The starting design is a 116-residue nanobody that lays all three CDR loops against its target, a DinB-like domain-containing protein from the Bacteroidota/Chlorobiota group.

Starting nanobody: EVQLQASGGGLVQAGGSLRLSCAASRSIDPEDQFGWYRQAPGKQRELVASIAIFAGIKYPDSVKGRFAISRDNAENTVYLQMNSLKPEDTAVYYCNTRDGSRGEFWGQGTQVTVSS

Target: MRTIPKADPSEIAPFYHGYLQMITEPDVMQALHSRLSAVLTLWGTLPPAKHDHAYADGKWTVKEVLGHIIDTERVMAYRALAFGRGETQPLPGFNENDYVKNALFQRRTLPDLLAEFEMVRKSSILLFANMSDEKLACQGIASGSPVTVRALASVILGHELHHSRILQERYL

This is the structural model for those sequences.
């Protein structure tokens, strides 16, 4: 399995630097793989009473946060696919609040969402693992800002780490 | 639960600049979404800038190229830099935030008056 280093801050807009700071692992590919088991354990052992819990009025429930993690990984993986395949047009941003609202995650079970997370993460790993160094260095425009393909792997990892930390700190 | 404090309004000559600030009462999460809105007398409140990590930065055509939204997470503050101001920009300016899902919170307005 190839290695991918944590992205340099110059490879992505400052908005994402907080996600980069969550990453302590030297190899993002290994971390993406190991985080699959960590997410399944952390989120999968939550008592049923927590599945629809929100720590404050107006906040997402546990299921909605996990759904947001899944949605975001798909968007970042699509950007990586597109730019790695030579896409030259800017790609749009997305409104995560609208996505969560329209997804109706409250109608799904947490185990079902975790199964989806596993499949999406495995797909992401295969996508990045099979890219050359040249393709990983490709740059595109997403949400109005430049980003490299390899930086998108760092965003996937750091974003999940960010939300898993919030789960442990605020939801339990 | 979050309180927003807007400031920095005032009187300025056309062509001038102002910088508005919106201070949040708590630490800003990377995924907090912020917007600046304005309301002129007799008009509906309209968006003039928004900033969101995944949706990006947006401006309506009326201010694009003249206004710039930014955020400083260390200072828990969102800014609106307004350049090349016109009398038509005269309004009460409001900031808001959407906090992580379905919540929306508004700051008190600050008056901006642009003289000809």
């Amino acid at each position: 399995m190839r290695t991918i280093p944590k992205a340099d801050p110059s490879e992505i807009a400052p908005f994402y630097h907080g996600y980069l700071q969550m990453i302590t692992e030297p190899d993002v590919m290994q971390a993406l793989h190991s985080r699959l088991s960590a997410v399944l354990t952390l989120w999968g052992t939550l008592p049923p009473a927590k599945h629809d819990h929100a720590y404050a009025d107006g906040k997402w429930t546990v299921k909605e946060v996990l759904g947001h993690i899944i949605d975001t990984e798909r968007v970042m993986a699509y950007r990586a696919l597109a730019f790695g395949r030579g896409e030259t047009q800017p790609l749009p941003g997305f409104n995560e609040n609208d996505y969560v609202k329209n997804a109706l995650f409250q109608r799904r079970t947490l185990p079902d969402l975790l199964a989806e997370f596993e499949m999406v993460r495995k797909s992401s790993i295969l996508l990045f693992a099979n890219m050359s160094d040249e393709k990983l260095a490709c740059q595109g425009i997403a949400s109005g800002s430049p980003v490299t393909v390899r930086a998108l792997a760092s965003v996937i990892l750091g974003h999940e780490l960010h939300h898993s930390r919030i789960l442990q700190e605020r939801y339990l | 639960e979050v309180q927003l404090q807007a400031s920095g309004g005032g009187l300025v000559q056309a062509g001038g600049s102002l910088r508005l600030s919106c201070a949040a009462s708590r630490s800003i999460d990377p995924e907090d979404q912020f917007g600046w809105y304005r309301q002129a007398p007799g008009k509906q409140r309209e968006l003039v800038a928004s900033i969101a990590i995944f949706a990006g930065i947006k401006y309506p055509d009326s201010v694009k190229g003249r206004f710039a939204i930014s955020r400083d997470n260390a200072e828990n503050t969102v800014y609106l830099q307004m350049n090349s101001l016109k009398p038509e920009d005269t309004a009460v300016y409001y900031c808001n935030t959407r906090d992580g899902s379905r919540g929306e919170f508004w700051g008190q307005g600050t008056q901006v008056t642009v003289s000809s």

Numbering runs sequentially along each chain, without an antibody scheme. In CDR1, E31 hydrogen-bonds to target Y19, H68, H159 and H163. In CDR2, I53 rests against target F15, Y16 and Y19, while F54 sits among target Y19, H68, T72, M76, F94 and E96. CDR3 follows the target loop around G58, K59 and W60. Every structure and binding change here is computed, not measured.

Each round makes substitutions in the template, the best design so far.

## Round 1: D99K

What does D99K do to binding? It makes no real predicted difference, so the template stays. Binder D99 forms a salt bridge with target K59, whereas lysine only grazes that loop. The bridge appears dispensable here.

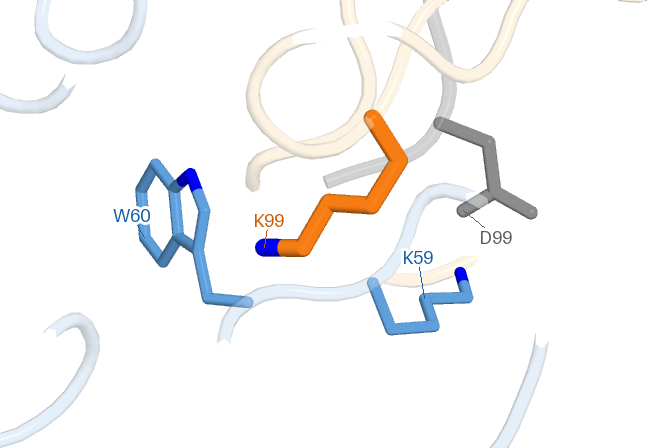
D99K beside target K59 and W60, with the old side chain gray, the new one orange and target residues blue. Dashes in these pictures mark polar contacts in a single prediction; a bond that most other predictions lack is treated as absent in the text.

## Round 2: Q33K

Does Q33K enhance affinity over the template? Yes, predicted affinity rises, and this becomes the template. A hydrogen bond to target E96 turns into a salt bridge. Pairing opposite charges plausibly explains the gain, which comes even though binder I57 loses contact with target F15.

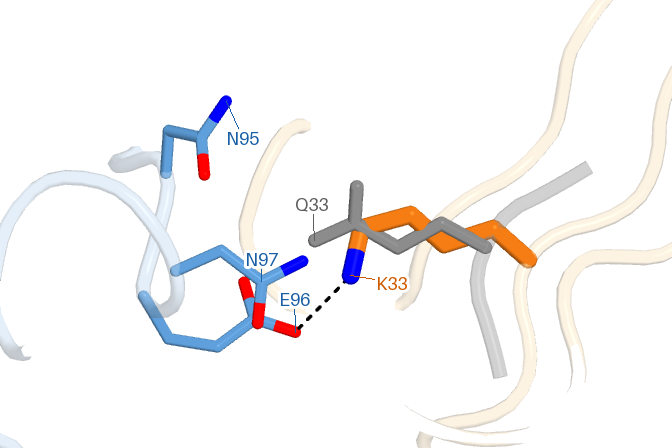
Q33K with target N95, E96 and N97.

## Round 3: D29V+F54V

Would skipping D29V+F54V mean missing a better binder? No, predicted binding falls sharply, and the pair is dropped. In the template, D29 hydrogen-bonds to target H162 and F54 fills a largely aromatic pocket. Valine may be too small for that pocket, but the variant cannot be placed reliably, and neither substitution can be blamed alone.

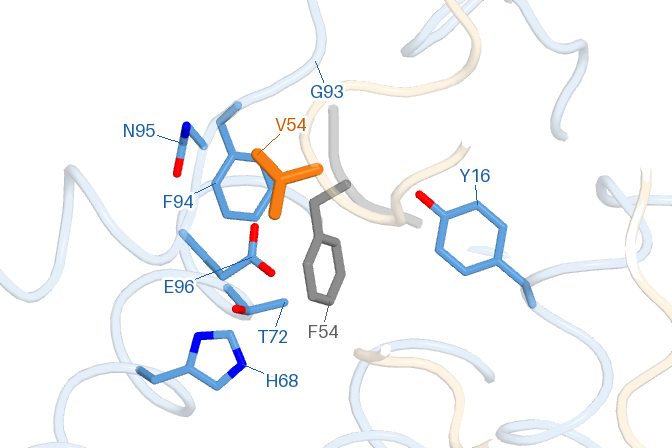
F54V laid onto the template's pose, near target H68, T72, F94 and E96.

## Round 4: P30I+S101G

Does P30I+S101G favor binding or disfavor it? The prediction favors it strongly, and both substitutions enter the template. Isoleucine keeps proline's contacts with target Y19 and H162 and adds G18. Glycine gives up serine's hydrogen bond to the target G58 backbone, while binder E31 and K33 settle against target H163 and E96, respectively. Fuller packing, freer loops or both could be responsible.

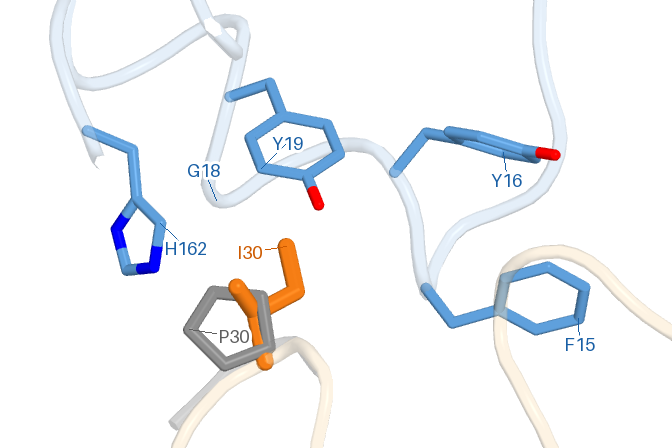
P30I with target G18, Y19 and H162.

## Round 5: R26K

Is it true that R26K changes binding very little? Yes, the prediction is about level, and the template keeps R26. That arginine lies near the similarly positive target K59, while lysine finds no lasting contact. This position seems to contribute little with either side chain.

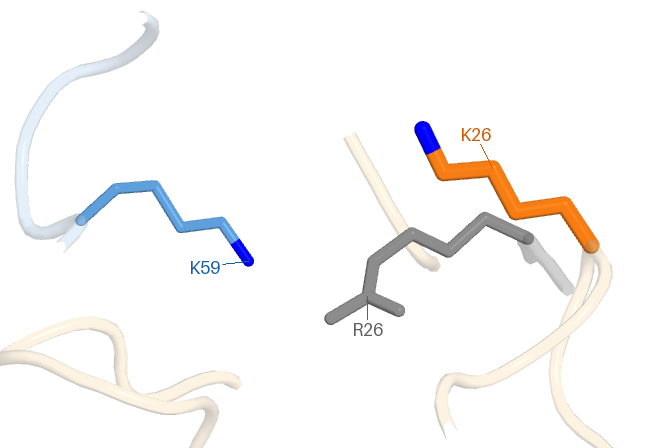
R26K with target K59.

## Round 6: D99Q+R102I

Suppose D99Q+R102I were present: would the nanobody bind more poorly? Yes, modelled binding weakens, and the template stands. Glutamine replaces the salt bridge to target K59 with a hydrogen bond. Isoleucine keeps the backbone bond to target G58 but loses the bridge to target E64. Giving up both charge pairs may be costly, although round 1 suggests that the first matters little alone.

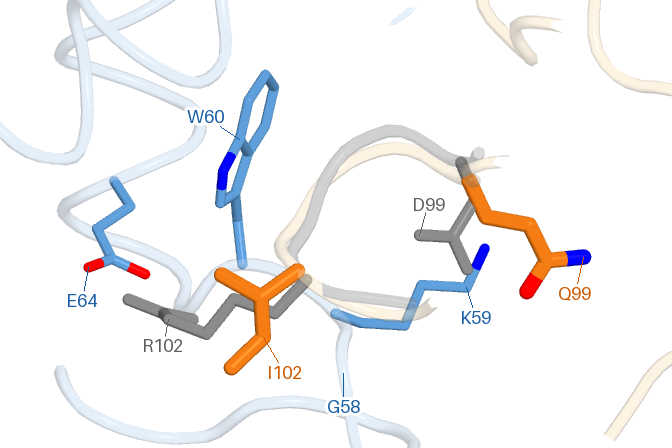
D99Q+R102I with target G58, K59, W60 and E64.

## Round 7: A55G+G100D

What is the verdict on A55G+G100D? Predicted binding is weaker, so neither is kept. Binder position 55 retains its backbone bond to target F94. At 100, where glycine makes little contact, aspartate leans on target W60 but brings negative charge near target E96. Repulsion could explain the loss, as could a looser CDR2.

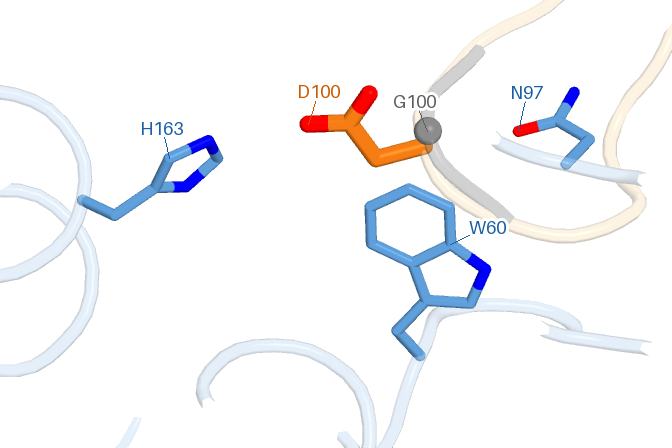
G100D with target W60, N97 and H163.

## Round 8: D99E+G100N

Does D99E+G100N show higher affinity than the template? Yes, computed affinity improves, and both are carried forward. Glutamate preserves the salt bridge to target K59, and asparagine lies against target W60 without the charge that aspartate brings. Elsewhere, binder F54 reaches target H159, the binder G101 backbone bonds to target N97, and binder R102 switches its bridge from target E64 to D57. Neutral contact with the tryptophan may help, but its share is not isolated.

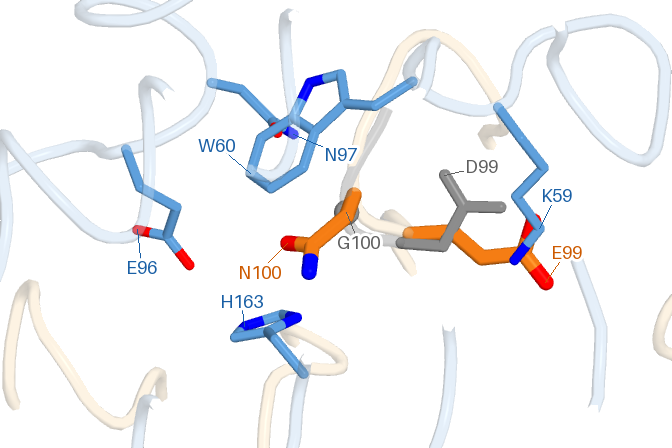
D99E+G100N with target K59, W60, E96 and N97.

## Round 9: D29T+E31T

Would passing over D29T+E31T cost us a better binder? No, expected binding is far weaker, and the template is unchanged. No trustworthy pose emerges. In the template, D29 bonds to target H162, and E31 reaches target Y19 and the histidine cluster. Threonine, short and uncharged, probably cannot sustain that network.

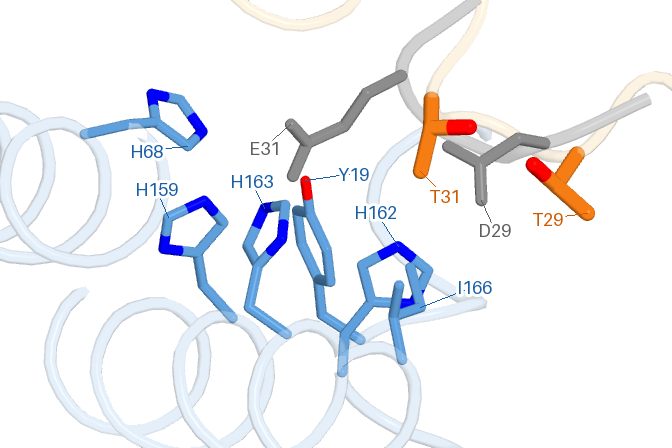
D29T+E31T laid onto the template's pose, near target Y19, H68, H159, H162 and H163.

## Round 10: I30T+R102Y

Does I30T+R102Y help binding or hinder it? Neither, by prediction, so the template stays. Threonine keeps contact with target Y19 but loses G18 and H162. Tyrosine trades the salt bridge to target D57 for packing against target W60 and E64 and a hydrogen bond to the latter. The gains and losses may cancel, or each may be small.

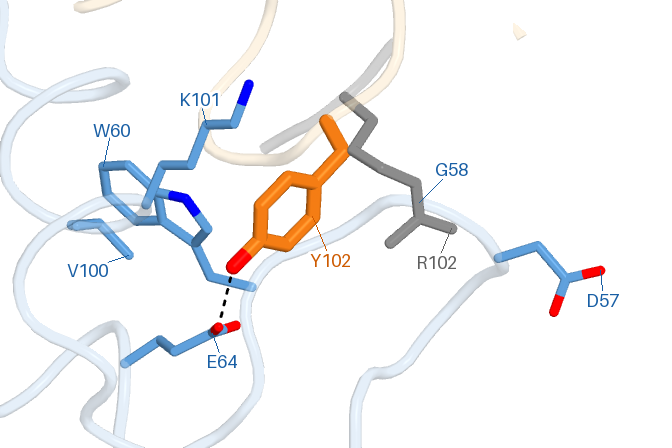
R102Y with target D57, G58, W60 and E64.

## Round 11: I53L+G103K

Is it true that I53L+G103K leaves binding much as it is? No, predicted binding deteriorates, and the pair is set aside. Leucine still touches target F15, Y16 and Y19 but loses the backbone hydrogen bond to Y16. Lysine adds a salt bridge to target D57, while binder E99 and G101 lose their backbone bonds to target N97. The new bridge apparently cannot offset the disturbances in the loops.

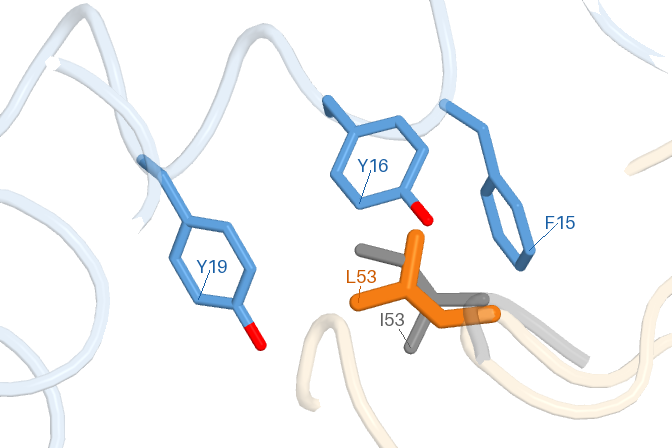
I53L with target F15, Y16 and Y19.

## Round 12: I53A+F54Q

With I53A+F54Q in place, would this be a poorer binder? Yes, it is predicted to be far poorer, and the template holds. Alanine no longer packs against target Y16 or Y19. Glutamine loses phenylalanine's contacts with target Y19, H68, T72, M76 and H159, plus the backbone bond to target F94. This surface probably needs bulky nonpolar side chains to cover it.

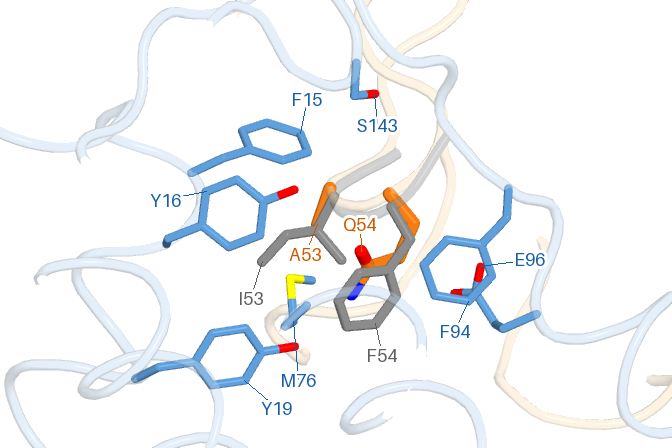
I53A+F54Q with target F15, Y16, Y19, M76 and F94.

## Round 13: I53T+N100R

How does binding fare with I53T+N100R? It is computed to be much weaker, so neither is adopted. Threonine, smaller and more polar than isoleucine, loses target Y19. Arginine keeps target W60 and extends to H163, while binder F54 loses target H159. Thinner aromatic packing and crowding near the histidines are both possible causes.

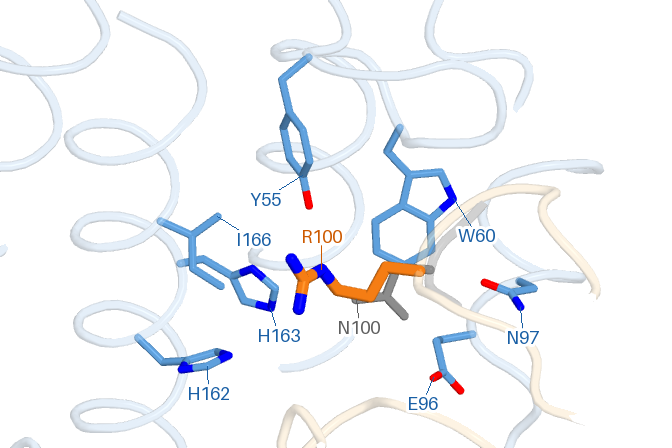
N100R with target W60, E96, H162 and H163.

## Round 14: I30V+E31F

Does I30V+E31F raise affinity above the template's? No, predicted affinity drops steeply, and the template remains. The variant has no dependable pose to inspect. Valine shortens a side chain that meets target G18, Y19 and H162. Phenylalanine is the larger chemical change, since its ring cannot reproduce glutamate's hydrogen bonds, but the effects are not separated.

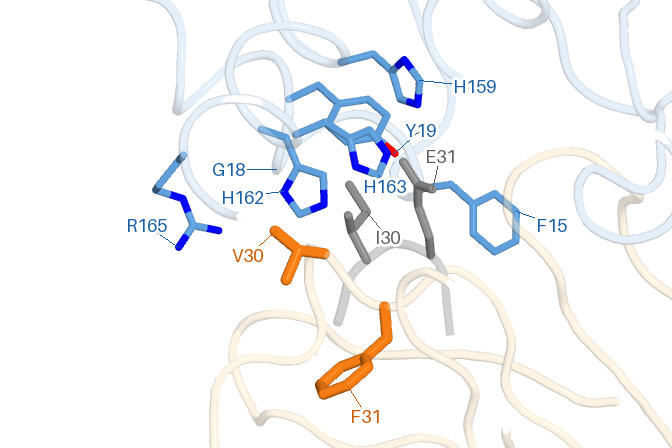
I30V+E31F with target G18, Y19, H159, H162 and H163.

## Round 15: A55S+R102D

Would leaving out A55S+R102D mean overlooking a better binder? No, modelled binding is about the same, and the template is retained. Serine adds a hydrogen bond to the target F94 backbone. Aspartate loses the bridge to target D57 but keeps the backbone bond to target G58. Unless serine masks a loss, binder position 102 seems not to need a positive charge.

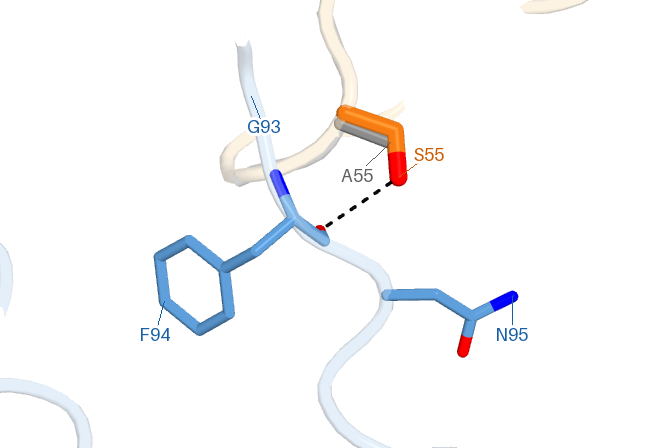
A55S with target G93, F94 and N95.

## Round 16: E31D+I53F

Does E31D+I53F work for binding or against it? The prediction goes heavily against it, and neither is kept. Without a reliable pose, the cause is uncertain. Aspartate has glutamate's charge but may fall short of the target histidines, and phenylalanine may be too large for isoleucine's place beside target F15, Y16 and Y19.

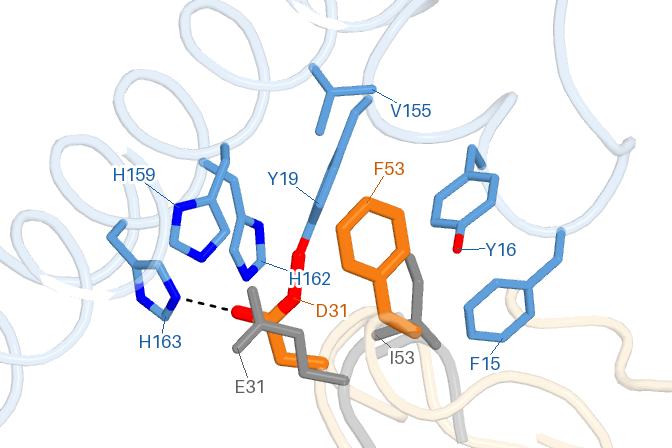
E31D+I53F with target F15, Y16, Y19, H159 and H163.

## The final design and what the target wants

The best design is the round 8 template, P30I+Q33K+D99E+G100N+S101G. It has a confidently modelled interface and is predicted to bind far better than the start.

Final nanobody: EVQLQASGGGLVQAGGSLRLSCAASRSIDIEDKFGWYRQAPGKQRELVASIAIFAGIKYPDSVKGRFAISRDNAENTVYLQMNSLKPEDTAVYYCNTRENGRGEFWGQGTQVTVSS

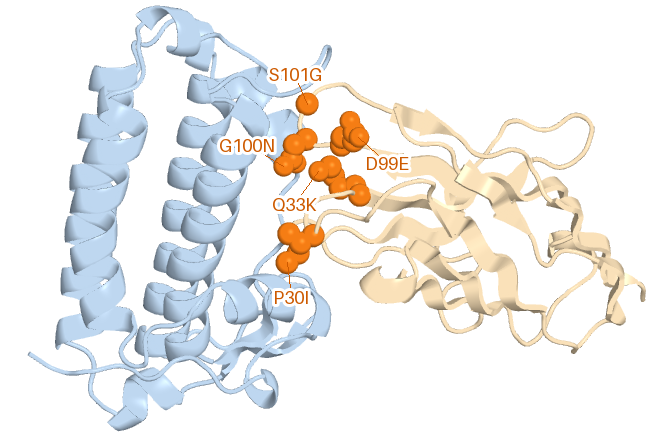
The final complex, with the target pale blue, the binder pale orange and side chains that differ from the start as orange spheres.

The predictions favor a binder built around glutamate at 31 for the target's histidine cluster, isoleucine at 53 for target F15, Y16 and Y19, and phenylalanine at 54 for the neighboring pocket. Every variant that alters these fares worse, although always with another substitution present.

Around that core, the clearest single gain is lysine at binder 33, facing target E96. Isoleucine at 30 with glycine at 101 is favored as a pair, as is glutamate at 99 with asparagine at 100, beside target K59 and W60. Binder position 102 seems more tolerant, keeping its backbone bond to target G58 with every side chain tried.

The predictions argue against shrinking the nonpolar CDR2 side chains or making them polar, and against shortening or neutralizing binder E31. Less certainly, they also discourage replacing binder D29 or putting a charge at binder 100.